Q: The target is human Protein yippee-like 1: MVKMTKSKTFQAYLPNCHRTYSCIHCRAHLANHDELISKSFQGSQGRAYLFNSVVNVGCGPAEERVLLTGLHAVADIYCENCKTTLGWKYEHAFESSQKYKEGKFIIELAHMIKDNGWE

The starting binder is an antibody Fv: VH: QVQLVQSGAEVKKPGASVKVSCKASGYTFTDYIINWVRQATGQGLEWMGWILPYNGLTGYAQKFQGRVTMTRNTSISTAYMELSSLRSEDTAVYYCARSLRRYRVPTMGYWGQGTTVTVSS VL: QSVLTQPPSVSAAPGQKVTISCSGSSSITDDLHYSWYQQLPGTAPKLLIYDNNKRASGIPDRFSGSKSGTSATLGITGLQTGDEADYYCGTALQGDSVYYVFGGGTKLTVL

In silico complex, binder last:
Amino acid sequence: MVKMTKSKTFQAYLPNCHRTYSCIHCRAHLANHDELISKSFQGSQGRAYLFNSVVNVGCGPAEERVLLTGLHAVADIYCENCKTTLGWKYEHAFESSQKYKEGKFIIELAHMIKDNGWE
Amino acid sequence: QVQLVQSGAEVKKPGASVKVSCKASGYTFTDYIINWVRQATGQGLEWMGWILPYNGLTGYAQKFQGRVTMTRNTSISTAYMELSSLRSEDTAVYYCARSLRRYRVPTMGYWGQGTTVTVSS
Amino acid sequence: QSVLTQPPSVSAAPGQKVTISCSGSSSITDDLHYSWYQQLPGTAPKLLIYDNNKRASGIPDRFSGSKSGTSATLGITGLQTGDEADYYCGTALQGDSVYYVFGGGTKLTVL
């Protein structure tokens, strides 16, 4: 169990018993490893992970982009605590085979660290 | 059957611009990316960029950023590549190539016949 | 630096097997999907192999592709004089936008 010795530093905390990914810049919790859907994604800065849900993450406006897997409407996402760029959220997939991504979040590995629960 | 038919050969002077057309048929033009690839005599293939006719989005190779413009006219199923400030090293055969899959850049499944552009003084 | 490196030429006799390599630089990941293109003299390139090992429509099974790490290999068995061509590997990469790279090409001579 990790204790906050003074004050809350960000809005949401994930349970300490879960394997947690955190923002590399400010250590805000971002995602539970149990929410990981796939490790087989690419961003501009290398490998990226697809998560079913995230915490402490804000979204920008949705825009159409051509990704390696085709045309999507995506919104850039950022850490709510420190405003660093993290990846994107899939708002719409134009191919039926890609629809499973809608509402899901990509975080690039370059922007996160393994924090609690990893041993 | 998918066909890409390109405009005819061009001879240009240094400093001019060239606009090559690529008329598509046999498929839904708006659904597939058109890549542009060039090849100087005795040289390899050089990727220049892509356009998605659906919405006009493009991606250009860094080498050509600022000199290349890719456009399309969806009413006549035609893609265009314009290269400005031509130099002698731009002498090449220019190809359009349709992606294999809908909305994706990889892989170039269908190719136009090529357009020879000669830049000479 | 070249992202994809191919030997400039290879040769073999009719009926034999040849392989053409495509070596990825150390800067690329090992999860890329490679394609192979054939360019016969005086013609446009033609897709042979996509997704590392899948043959394009109409391509005979004596053409094959494989990948190991960041390197791809095109195999051609039962060589015919009509296989004499330039062969290119290629892959797409994610930068700020998706972009494509070709290898330098390999000239196959059938002797």

How does it sit on the target?

A: All structures and binding effects here are computed, not measured. Numbering runs sequentially along each chain; binder residues are marked heavy or light, and the rest are the target's.

Heavy I33 and W50 rest on target V66, while heavy L52 and Y54 cover target L71. Heavy Y103 lies across target G70, L71, F94 and E95. The light chain meets target Q42, G43, L67 and L68.

Q: Do heavy I33R and R104Q make this binder stickier?

A: No, it is predicted to be far less sticky. Heavy I33 in CDR-H1 normally touches target V66, and heavy R104 in CDR-H3 hydrogen-bonds to the backbone of target T69. The variant has no reliable pose. A charge beside valine may be costly, but neither mutation is isolated.

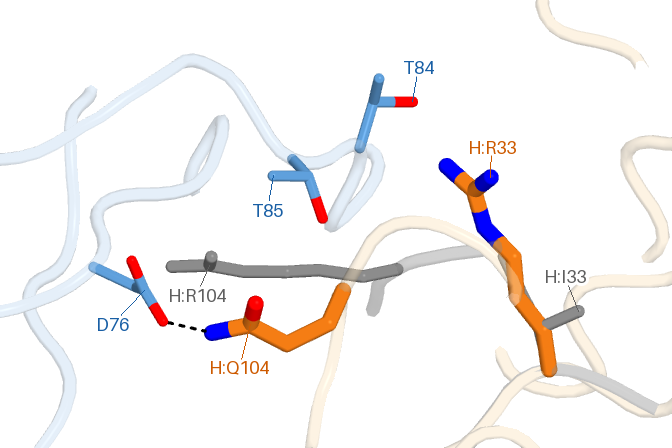
Heavy I33R and R104Q near target D76, T84 and T85, with the old binder overlaid on the new pose, old side chains gray, new ones orange and target residues blue. Each close-up shows one of several predicted models, with close polar atoms joined by dashes; the text follows the consensus of the predictions, so the two can differ.

Q: Judge heavy R104G with light T29D: does binding drop?

A: Yes, predicted binding drops. Glycine gives up the hold on target T69, and light D29 in CDR-L1 touches target Q42 without threonine's hydrogen bond. Heavy R102 also loses its salt bridge to target E95. Glycine may loosen CDR-H3, though either mutation could be responsible.

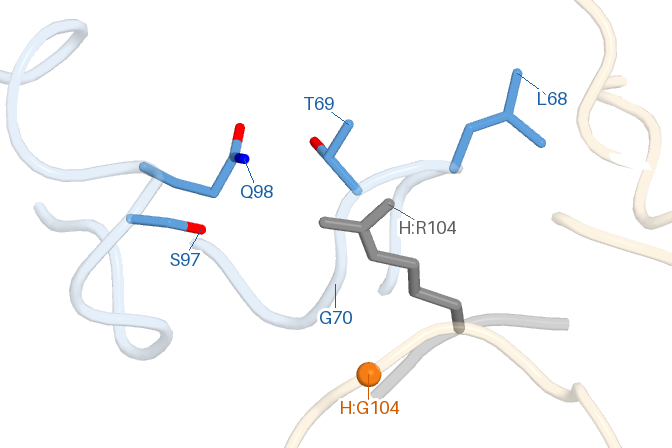
Heavy R104G near target L68, T69 and G70.

Q: How do heavy W50L and Y103M change binding?

A: They sharply erode predicted binding, leaving no dependable pose. The variant removes aromatic rings from target V66 and from the patch around L71 and F94. Leucine and methionine probably cover these greasy surfaces less well, but their effects cannot be separated.

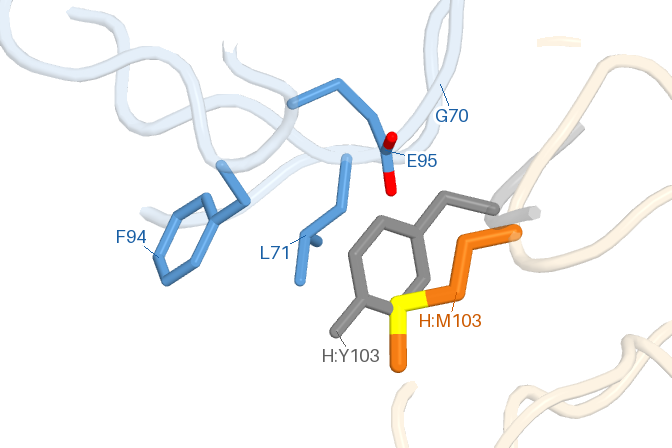
Heavy Y103M with target G70, L71, F94 and E95.

Q: Is binding preserved, improved or reduced following heavy L57Y?

A: Reduced, in the prediction. Tyrosine in CDR-H2 lies against target E64 as leucine does, but heavy N55 loses its hydrogen bond there, and heavy Y54 and Y103 leave target F94. The larger ring may shift its neighbours.

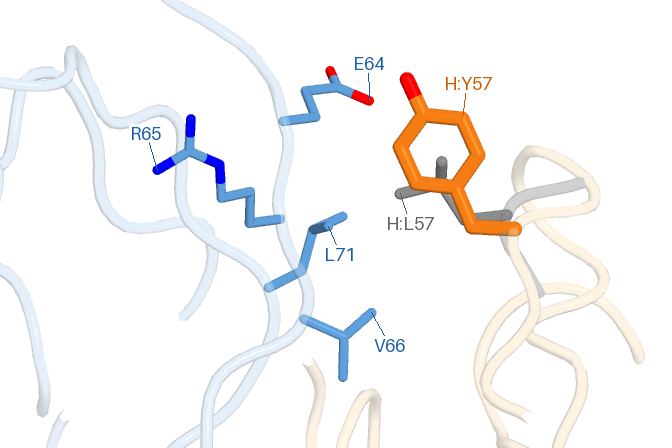
Heavy L57Y with target E64, R65, V66 and L71.

Q: I need a binder at least as good as the working design. Does heavy L57W with R102N clear that bar?

A: No, it is predicted to fall far short. It adds bulk beside target E64 and removes the CDR-H3 charge paired with target E95. Crowding would fit the tyrosine result, but without a trustworthy pose the cause stays open.

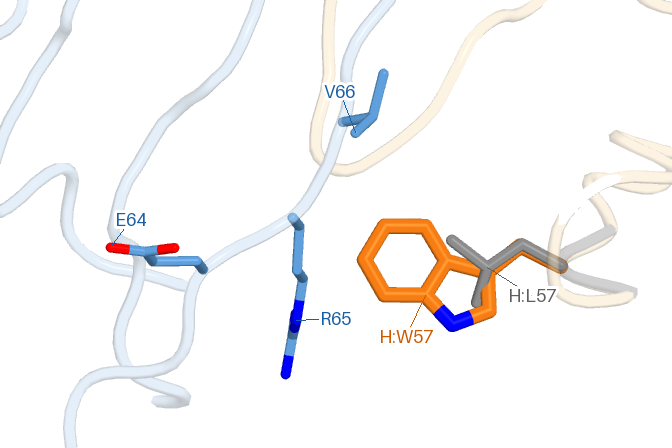
Heavy L57W near target E64, R65 and V66, with the old binder overlaid on the new pose.

Q: Is the binder improved by light L93Y?

A: It appears so: predicted binding improves, and this becomes the working design. Both leucine and tyrosine at this CDR-L3 position only graze target L68, so the contacts do not explain the gain.

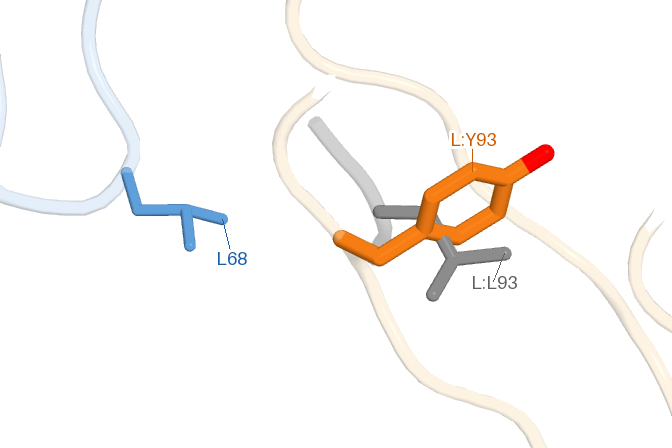
Light L93Y beside target L68.

Q: Does heavy R102K make it stickier?

A: No, it is modelled as about equally sticky and is not kept. Lysine retains the charge but loses the salt bridge to target E95. Backbone hydrogen bonds gained elsewhere, heavy Y103 to target L71 and light Q94 to target Q42, may compensate.

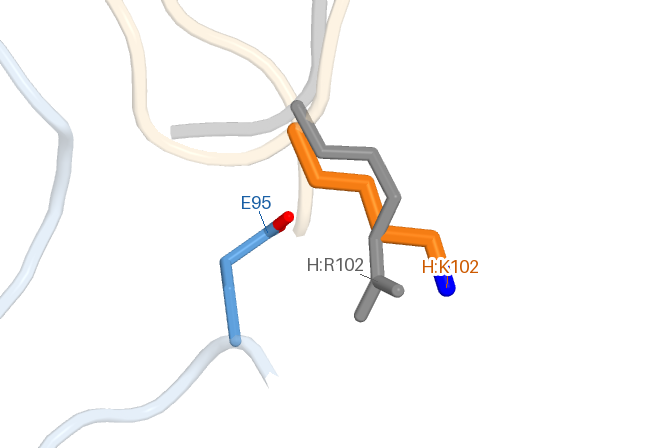
Heavy R102K beside target E95.

Q: Judge light Q94P: does binding drop?

A: No, predicted binding holds steady, and the working design stands. Proline in CDR-L3 stays against target Q42 and L68, but loses target G43 and the hydrogen bond to L68's backbone. A new salt bridge from light D31 to target R47 may offset that.

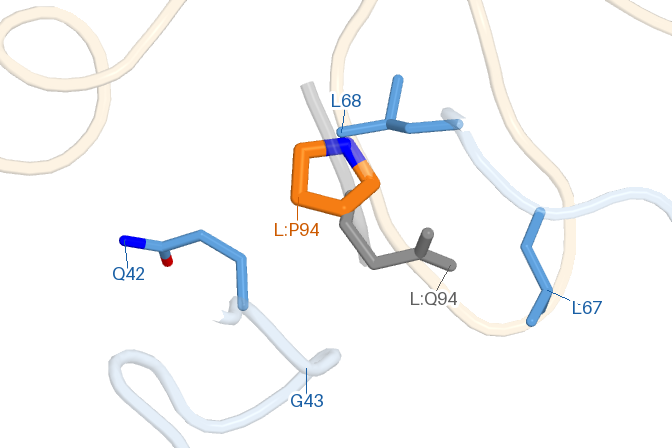
Light Q94P with target Q42, G43, L67 and L68.

Q: Briefly, how do light S27N and Q94L change binding?

A: They leave predicted binding as is, and neither is kept. Light N27 in CDR-L1 comes just within reach of target G46. Leucine covers target Q42, G43 and L68 without glutamine's hydrogen bond, again suggesting that bond is dispensable.

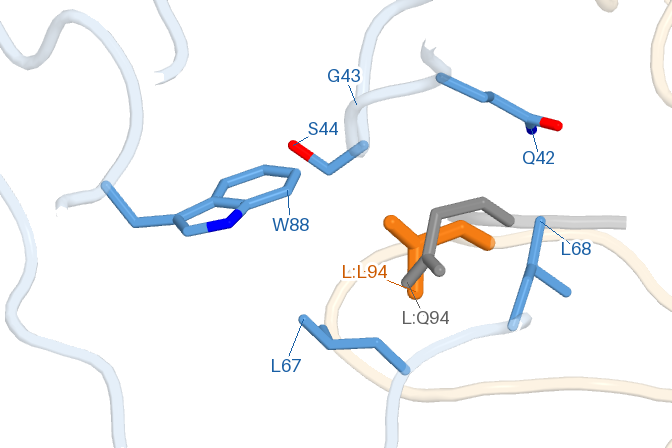
Light Q94L with target Q42, G43, L68 and W88.

Q: Is binding preserved, improved or reduced after light L32N and G95N?

A: Preserved, by prediction, so the working design stays. Light position 32 skims target Q42 either way. Light N95 gains a backbone hydrogen bond with target S44, but light Q94 slips off target Q42 and G43, perhaps cancelling the benefit.

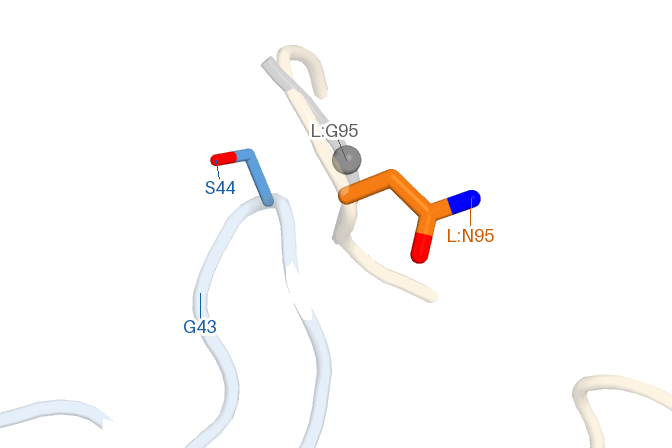
Light G95N with target G43 and S44.

Q: Is heavy R102K with light Y93N at least as good as the working design?

A: Yes, it is predicted to match it, without replacing it. As lysine lets go of target E95, heavy R104 takes up the salt bridge. Asparagine brushes target L68 just as tyrosine does, so light position 93 may not need a ring.

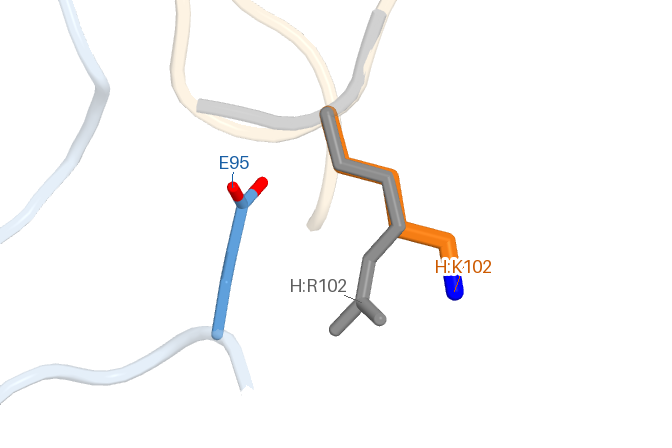
Heavy R102K near target E95.

Q: Is the binder improved by heavy L57K and R102K?

A: It appears not; predicted binding hardly changes, and neither is adopted. The lysines have looser contact with target E64 and E95 than the residues they replace, while heavy R104 again pairs with target E95. Nearby opposite charges do not guarantee a salt bridge.

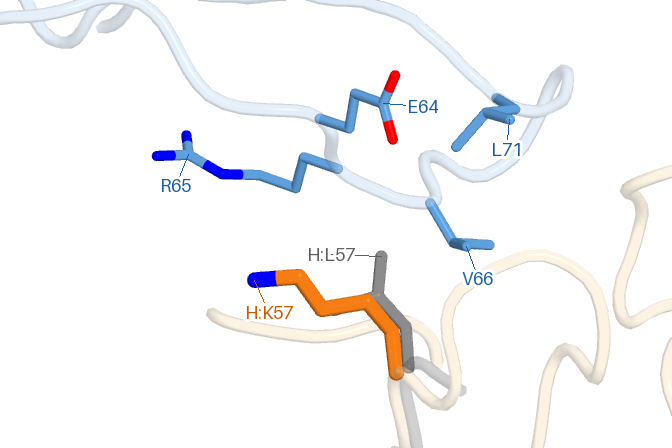
Heavy L57K with target E64, R65, V66 and L71.

Q: Do heavy R102K and light D96P make it stickier?

A: Yes, slightly stickier in the prediction, and both enter the working design. The bridge to target E95 passes to heavy R104, and light Q94 gains contact with target W88. Proline, like aspartate, only skirts target S44. Since heavy R102K alone is neutral, proline may help by stiffening CDR-L3, though it is never tried alone.

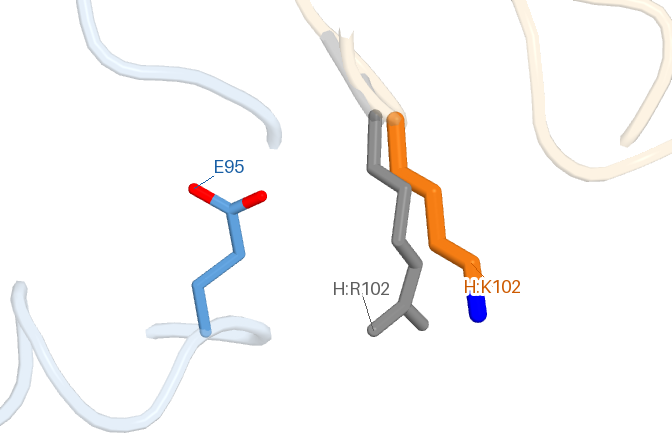
Heavy R102K with target E95.

Q: Judge light S97T with Y100V: does binding drop?

A: No, predicted binding climbs, and both are carried forward. Neither CDR-L3 position has lasting contact with the target before or after, but light Q94 now reaches target L67. The pair may act by reshaping the loop, and neither can take sole credit.

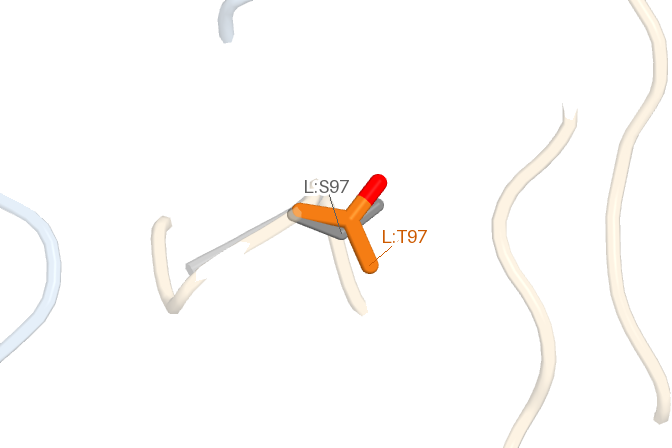
Light S97T, with no target residue close enough to draw.

Q: How does light G95Q change binding?

A: It erodes predicted binding, so glycine stays. Glycine grazes target G43 and S44, glutamine only S44, and light Q94 loses its packing and backbone hydrogen bond with target Q42. Asparagine is tolerated here in an earlier paired variant, so the cost may reflect glutamine's length or the since-altered loop.

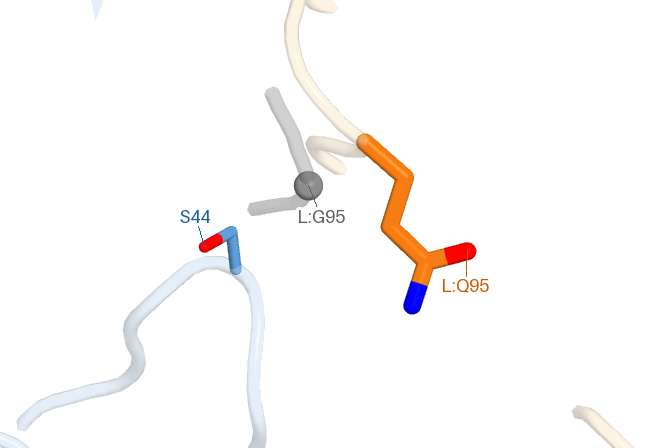
Light G95Q beside target S44.

Q: Which design comes out best?

A: The one carrying heavy R102K and light L93Y, D96P, S97T and Y100V: VH: QVQLVQSGAEVKKPGASVKVSCKASGYTFTDYIINWVRQATGQGLEWMGWILPYNGLTGYAQKFQGRVTMTRNTSISTAYMELSSLRSEDTAVYYCARSLRKYRVPTMGYWGQGTTVTVSS VL: QSVLTQPPSVSAAPGQKVTISCSGSSSITDDLHYSWYQQLPGTAPKLLIYDNNKRASGIPDRFSGSKSGTSATLGITGLQTGDEADYYCGTAYQGPTVYVVFGGGTKLTVL

It is predicted to bind far better than the start, with a confidently modelled interface.

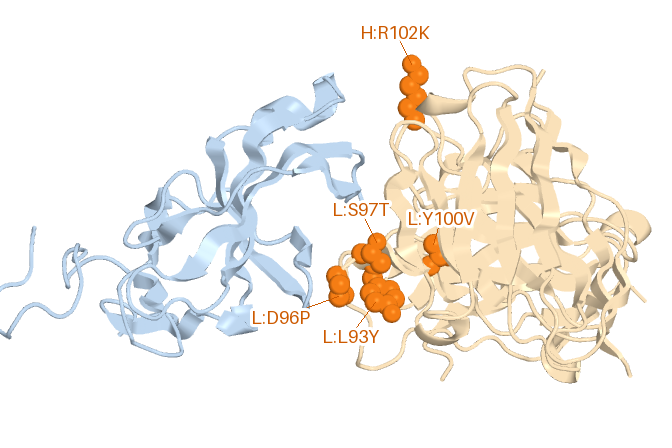
The final complex, with the target pale blue, the binder pale orange and side chains that differ from the start as orange spheres.

Q: What does this target want from a binder?

A: The predictions favor hydrophobic and aromatic cover over target V66 and L71, supplied by heavy I33, W50, L52, Y54 and Y103. Light Q94 and V98 cover target L67 and L68, and heavy R104 rests on target T69. Polar partners complete the interface: heavy N55 for target E64, and light D30 for target R47.

The predicted gains all involve CDR-L3 positions with little direct contact, which points to loop shape. Heavy position 102 accepts lysine, and light position 94 accepts proline or leucine in the backgrounds tried. The predictions disfavor large aromatics at heavy 57 and glutamine at light 95. On the evidence of paired mutations only, they also favor leaving heavy I33, W50, Y103 and R104 intact.